Q: One leucine on a target helix lies against two binder helices at once. It belongs to an HPt domain-containing protein from Aureimonas, paired here with a 74-residue minibinder.

Target: MNQRRRVLDRQSGETAEAARPSRARPIDLVHLAGQTLGDRALEREILGLMAIQVEQCSARLGTANDGERRSLAHAIKGAARNIGAFALADRAEVSENHPGDSLATASLLAEMQRTGAFIRTLLG

Starting binder: SVFKKYRALIDLLLTLIEIIPENPEKKKYFKKMAKKFENSDDGDEDVEKAMLKIFVKDLKKYVEENEEEEEEEK

Modelled complex:
């Protein structure tokens, strides 16, 4: 019946920080707060804008050619890194380097949806 | 100065502006506004924050209006 201690030891040991970015929240909110100088109203506006752009980019990626995918992925990568969406940025980098790879595109789209849903939960 | 911390935010906004596909006049307008922030001296932090908030709000509204138009065309 001491399951709580066992879970705590594992979380502090090995599994939390390096191996599992998909278990982290989609956005590092401490990083985002640094980018917005701690201004919560500005943070909310930036998050709202990002959510809209993620949705629009997702729709465009579904019909984009390789050149357009590369350009969109490049833009998503930059924006994602700036707000602290590092898993999204990693997926965008793969798509930028391999714009014809449909698995990379699907992985990027999935992380975009996960990030957008997280933002809407924060704003709701 | 405040603008070193705003640099990353300006880079974010410039990246998002590049995704806006439809209206080169609006795209040029938003890029020009973002460059004005980049060129500003160390001014009043409160004024610079206020101007940045207005810019973000205007960009968000523009992007929202384009989203509605694209959905209707489906």
């Amino acid at each position: 019946m001491n399951q709580r201690r066992r879970v705590l030891d594992r979380q502090s040991g090995e599994t939390a920080e390096a191996a599992r970015p998909s278990r982290a929240r989609p956005i590092d909110l401490v990083h985002l707060a640094g980018q917005t100088l701690g201004d919560r109203a500005l943070e909310r506006e930036i998050l709202g804008l990002m959510a809209i752009q993620v949705e629009q980019c997702s729709a465009r990626l579904g019909t984009a050619n390789d050149g357009e995918r590369r350009s969109l992925a490049h833009a998503i990568k930059g924006a994602a890194r700036n707000i602290g969406a590092f898993a999204l940025a990693d997926r965008a980098e793969v798509s930028e380097n391999h714009p014809g790879d449909s698995l990379a595109t699907a992985s990027l789209l999935a992380e975009m949806q996960r990030t957008g849903a997280f933002i809407r939960t924060l704003l709701g | 100065s405040v603008f070193k911390k705003y640099r990353a935010l300006i880079d974010l906004l410039l990246t998002l502006i590049e995704i806006i596909p439809e209206n080169p006049e609006k795209k040029k307008y938003f890029k020009k506004m973002a460059k004005k922030f980049e060129n500003s001296d160390d001014g009043d932090e409160d004024v610079e924050k206020a101007m940045l908030k207005i810019f973000v709000k205007d960009l968000k509204k523009y992007v929202e209006e384009n989203e509605e138009e694209e959905e209707e065309e489906k």

What surrounds that leucine?

A: Target L49 sits in a largely nonpolar patch with L42, I46 and A79, bordered by charged D39 and E45. Binder helices 1 and 3 cover it. Every structure and binding effect here is computed; no binder has been made or tested.

Q: The first candidate is A8S+K60Q. Binder A8 grazes target Q35 and N82; K60 forms a salt bridge with E45 and touches G48 and L49. Would the predicted binding be poorer?

A: Yes, poorer, with no reliable binding position. Neutral glutamine cannot keep the salt bridge, a possible cause, though the edits are not separated.

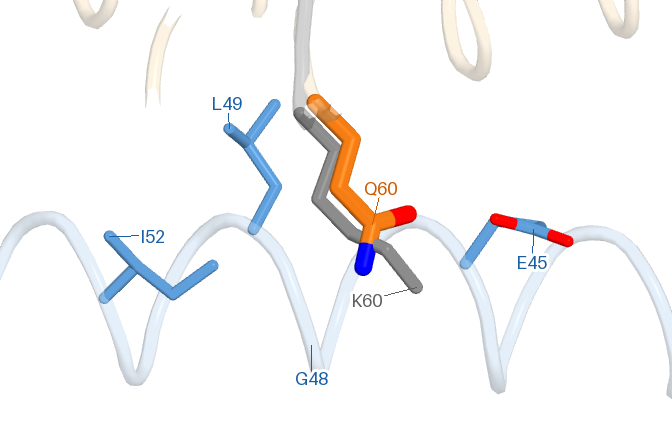
K60Q near target E45, G48, L49 and I52, with the old side chain gray, the new orange and the target blue. Dashes in these pictures mark polar contacts in a single prediction; a bond that most other predictions lack is treated as absent in the text.

Q: In K5M+L16V, binder K5 rests on target L37, while L16 contacts L49, Q53 and A79. Does this give better predicted affinity?

A: No, poorer, and the placement is uncertain. Either the lost charge or the shorter side chain could be responsible.

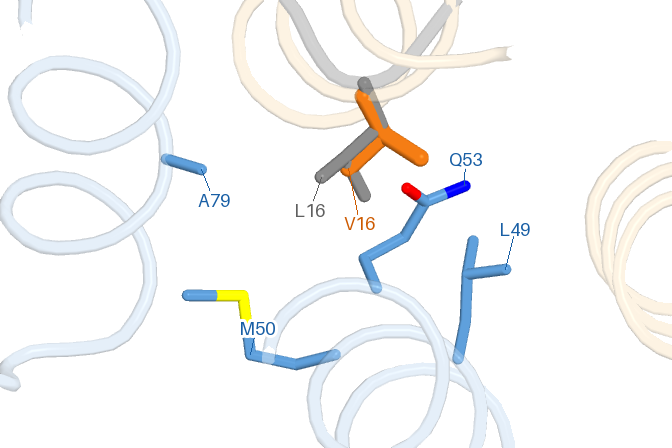
L16V near target L49, M50, Q53 and A79.

Q: D11E+L16W changes that leucine again, along with D11, which brushes target N82. Is an increase in affinity expected?

A: No change is expected. E11 still brushes N82, and tryptophan adds target I46 and M50 to the leucine's contacts. There seems to be room for bulk, without clear reward.

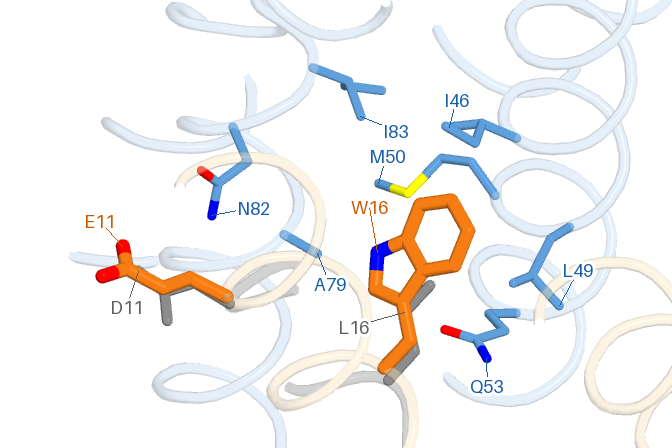
L16W and D11E near target I46, L49, M50, Q53, A79 and N82.

Q: Is L16V alone a predicted improvement?

A: No, roughly equal. Valine keeps target L49 and Q53 but loses A79 and the hydrogen bond to Q53, while binder K49 gains a salt bridge with target D39. This tolerance points to K5M, alone or in combination, in the earlier decline.

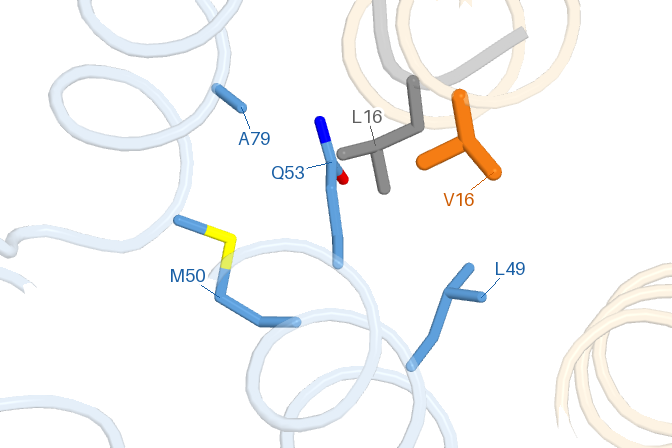
L16V near target L49, M50, Q53 and A79.

Q: L16V+V56A also edits helix 3, where V56 touches target L42, E45 and I46. Does modelled affinity improve?

A: No, it drops, and no dependable pose emerges. Since L16V alone is tolerated, V56A is the likely cause, at least in this pairing: alanine may leave the nonpolar patch underfilled.

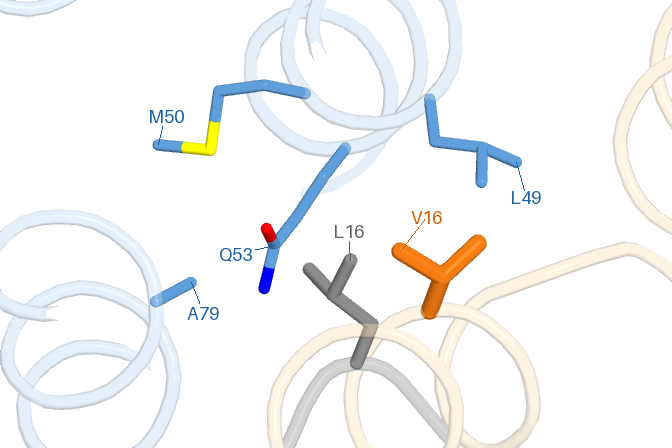
L16V near target L49, M50, Q53 and A79.

Q: E22K reverses a charge in a binder loop with no lasting target contact. Should it go forward?

A: Yes; it is predicted to boost binding and enters the working design. K22 makes no lasting contact either, but binder Y6 now touches target L42 and T36, hydrogen-bonding to the latter's backbone. The contacts don't explain this distant effect.

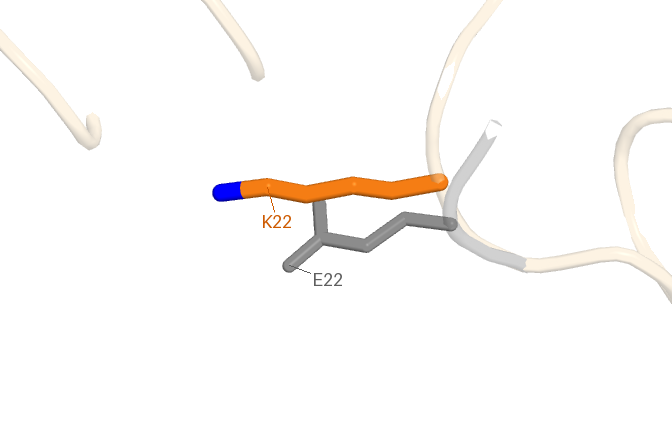
E22K, with no target residue close enough to draw.

Q: Take L12F+K53T. Binder L12 now sits against target A79, N82 and I83, and K53 forms a salt bridge with D39. Would the predicted binding be poorer?

A: No, far better, and both edits join the working design. Phenylalanine keeps those contacts and also reaches target I46 and M50, plausibly filling a nonpolar hollow. T53 gives up the salt bridge and only skims L42 and E45, while binder L52 settles on L42. Neither edit can take sole credit.

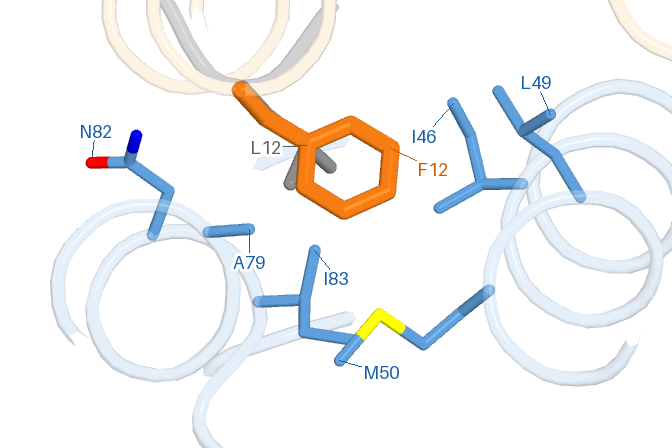
L12F among target I46, L49, M50, A79, N82 and I83.

Q: Binder L13, in helix 1, only grazes target I46 and L49. Does L13S give better predicted affinity?

A: No, far poorer. Serine hydrogen-bonds to target Q53, but binder L9 leaves L42, and F12 leaves I46 and I83. The leucine probably supports its neighbours' packing.

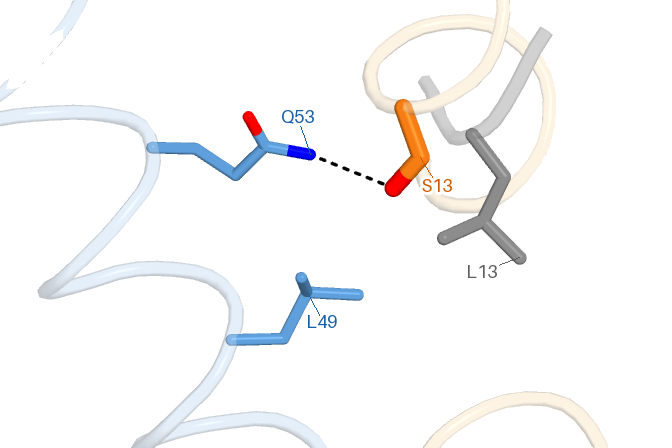
L13S near target L49 and Q53, with the old binder laid onto the new pose.

Q: K5Q+L9M edits K5, on target L37, and L9, on L42 and I46. Is an increase in affinity expected?

A: No; a large decrease is expected. Q5 still touches L37, while M9 keeps I46 but trades L42 for Q35. Flexible methionine may fit less snugly, though the lost lysine charge could also matter.

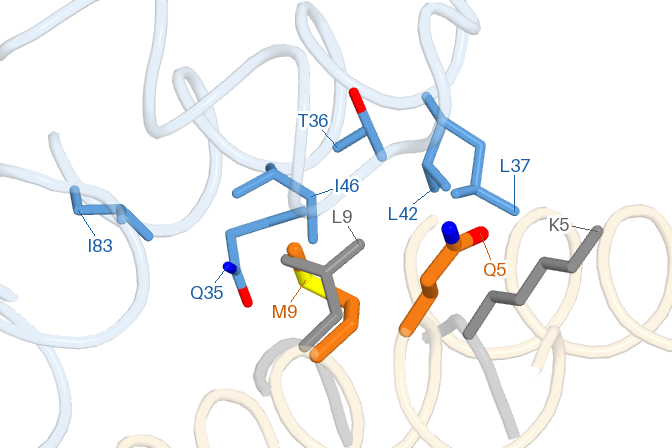
L9M and K5Q near target Q35, L37, L42 and I46.

Q: F12V+I19Q changes the phenylalanine and binder I19, which touches target L72 and A75 and has a backbone hydrogen bond with R60. Is it a predicted improvement?

A: No, a large step backward, without a trustworthy pose. One nonpolar side chain shrinks and another turns polar; either could weaken helix 1's hold.

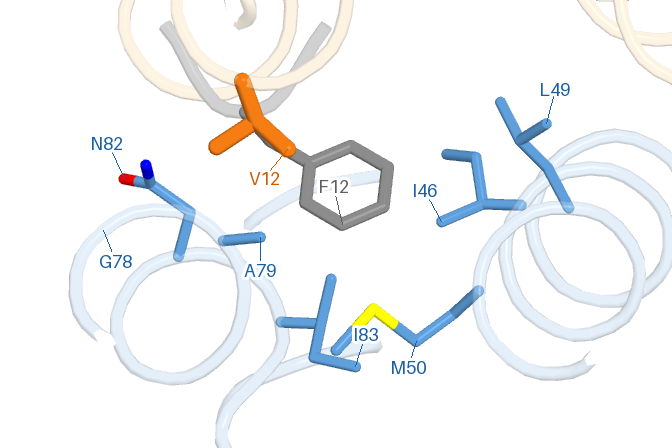
F12V among target I46, M50, A79, N82 and I83.

Q: Does I19K, replacing that same isoleucine, improve modelled affinity?

A: No, it drops sharply. Lysine leaves target L72 and A75 and only brushes R60 and E68. Binder L9 also loses L42, and F12 loses I46. A charged side chain apparently suits this nonpolar spot poorly.

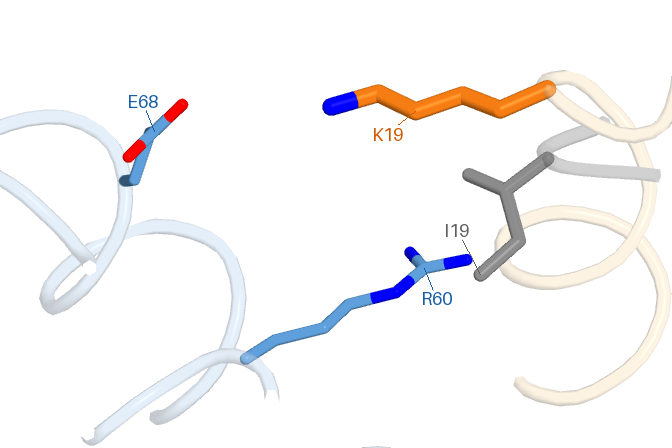
I19K near target R60 and E68, with the old binder laid onto the new pose.

Q: In helix 1, A8 now has a backbone hydrogen bond with target N82, and I20 has no lasting target contact. Should A8G+I20G go forward?

A: Yes; it is predicted to boost binding, so both enter the working design. G8 lightly touches target Q35 and N82, G20 brushes Q53, and binder I19 regains C57. Glycine usually destabilizes helices, but here one or both may let the helix seat better.

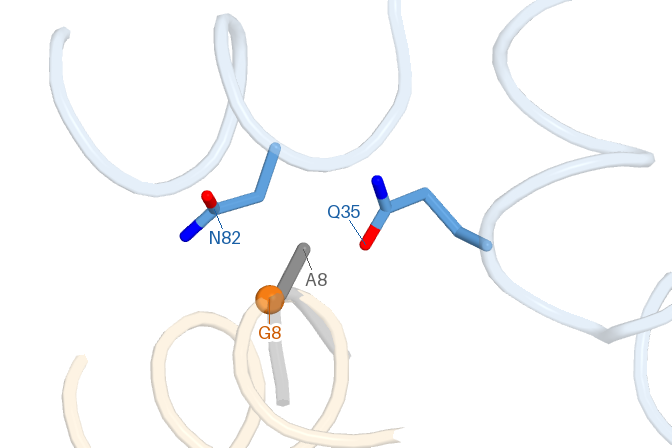
A8G near target Q35 and N82.

Q: L59I+E67A edits helix 3, where L59 rests on target L49 and E67 on Q56. Would the predicted binding be poorer?

A: Yes, much poorer. I59 keeps L49, A67 scarcely reaches Q56, and binder L52 loses L42. Isoleucine's branching near the backbone or the lost glutamate may shift the helix.

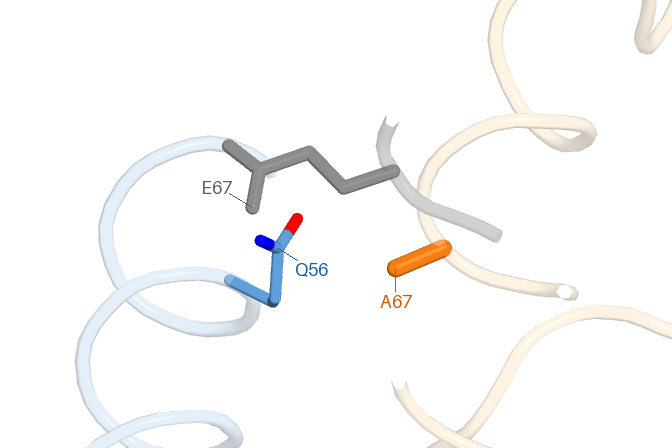
E67A near target Q56.

Q: In I19Q+G20S, binder I19 contacts target C57, R60, L72 and A75, and G20 brushes Q53. Does this give better predicted affinity?

A: No, far poorer. Q19 keeps only A75, S20 has no lasting contact, and binder L16 loses A79 and its hydrogen bond to Q53. This fits a nonpolar preference at position 19, though serine may contribute.

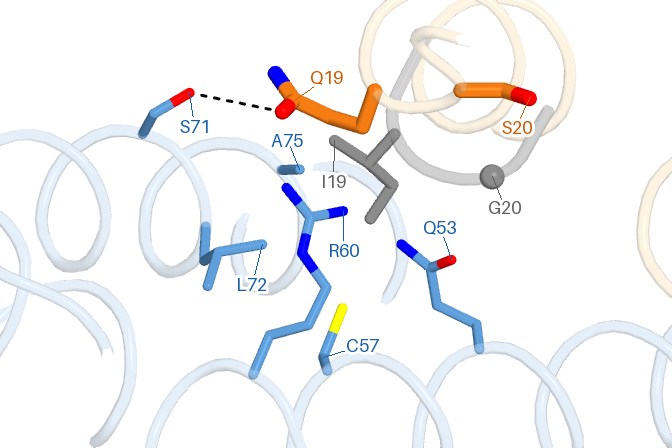
I19Q and G20S near target Q53, C57, R60, L72 and A75.

Q: Consider L9N+L16A. Binder L9 touches target L42 and I46 and has a backbone hydrogen bond with Q35; L16 contacts L49, Q53 and A79. Is an increase in affinity expected?

A: No; a large decrease is expected. N9 merely grazes target N82, A16 loses A79, and binder I19 leaves L72. Polar asparagine seems ill-suited to L42 and I46, but both edits remove nonpolar bulk.

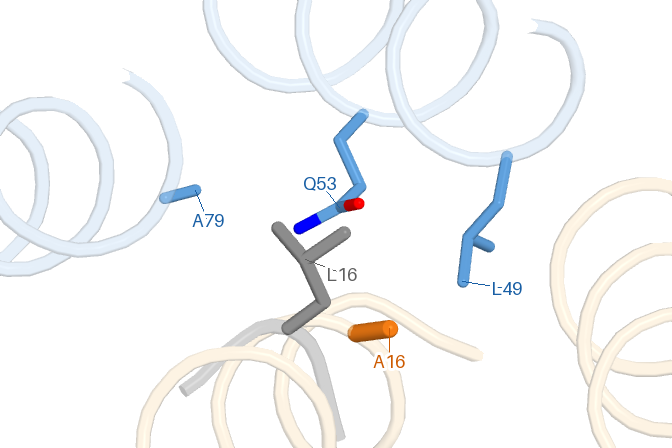
L16A near target L49, Q53 and A79.

Q: L9T+L16T changes the same two leucines. Is it a predicted improvement?

A: No, a step backward, though a smaller one. T9 keeps target L42 and I46 and hydrogen-bonds to Q35's backbone; T16 keeps L49 and Q53 but loses A79. Threonine's methyl group may preserve some of the packing.

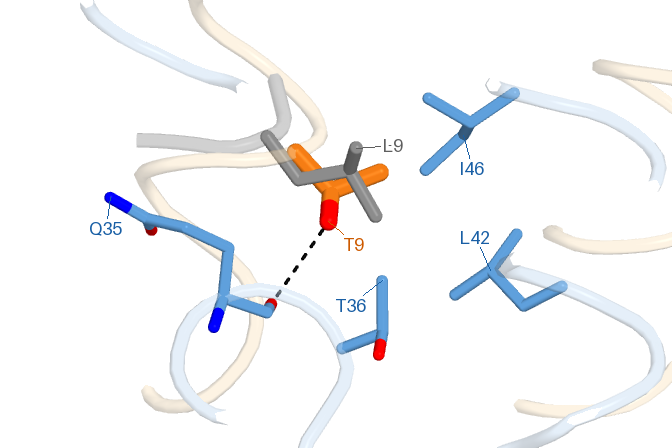
L9T near target Q35, T36, L42 and I46.

Q: Which design comes out best overall?

A: The one carrying A8G+L12F+I20G+E22K+K53T. It is predicted to bind far better than the start, with a confidently modelled interface.

Final binder: SVFKKYRGLIDFLLTLIEIGPKNPEKKKYFKKMAKKFENSDDGDEDVEKAMLTIFVKDLKKYVEENEEEEEEEK

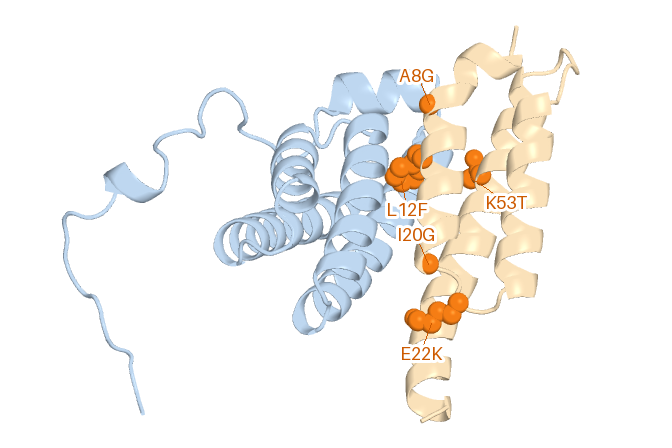
The final complex, with the target pale blue, the binder pale orange and the side chains that differ from the start as orange spheres.

Q: What does this target want from a binder?

A: The predictions favor a nonpolar face on helix 1: leucine at 9 against target L42 and I46, phenylalanine at 12 among I46, M50, A79 and I83, and isoleucine at 19 against C57, L72 and A75, with leucine at 13 in support. Position 16 is more forgiving, accepting valine or tryptophan in the starting design.

On helix 3, they favor keeping V56 and L59 against target L49 and its neighbours, and K60 paired with E45, though that evidence comes from paired edits. Glycines at 8 and 20 are favored together, as is lysine in the loop at 22.

They disfavor polar or charged replacements at 13 and 19, and probably smaller side chains at 9, 12 and 56. A new hydrogen bond is not predicted to make up for lost nonpolar packing.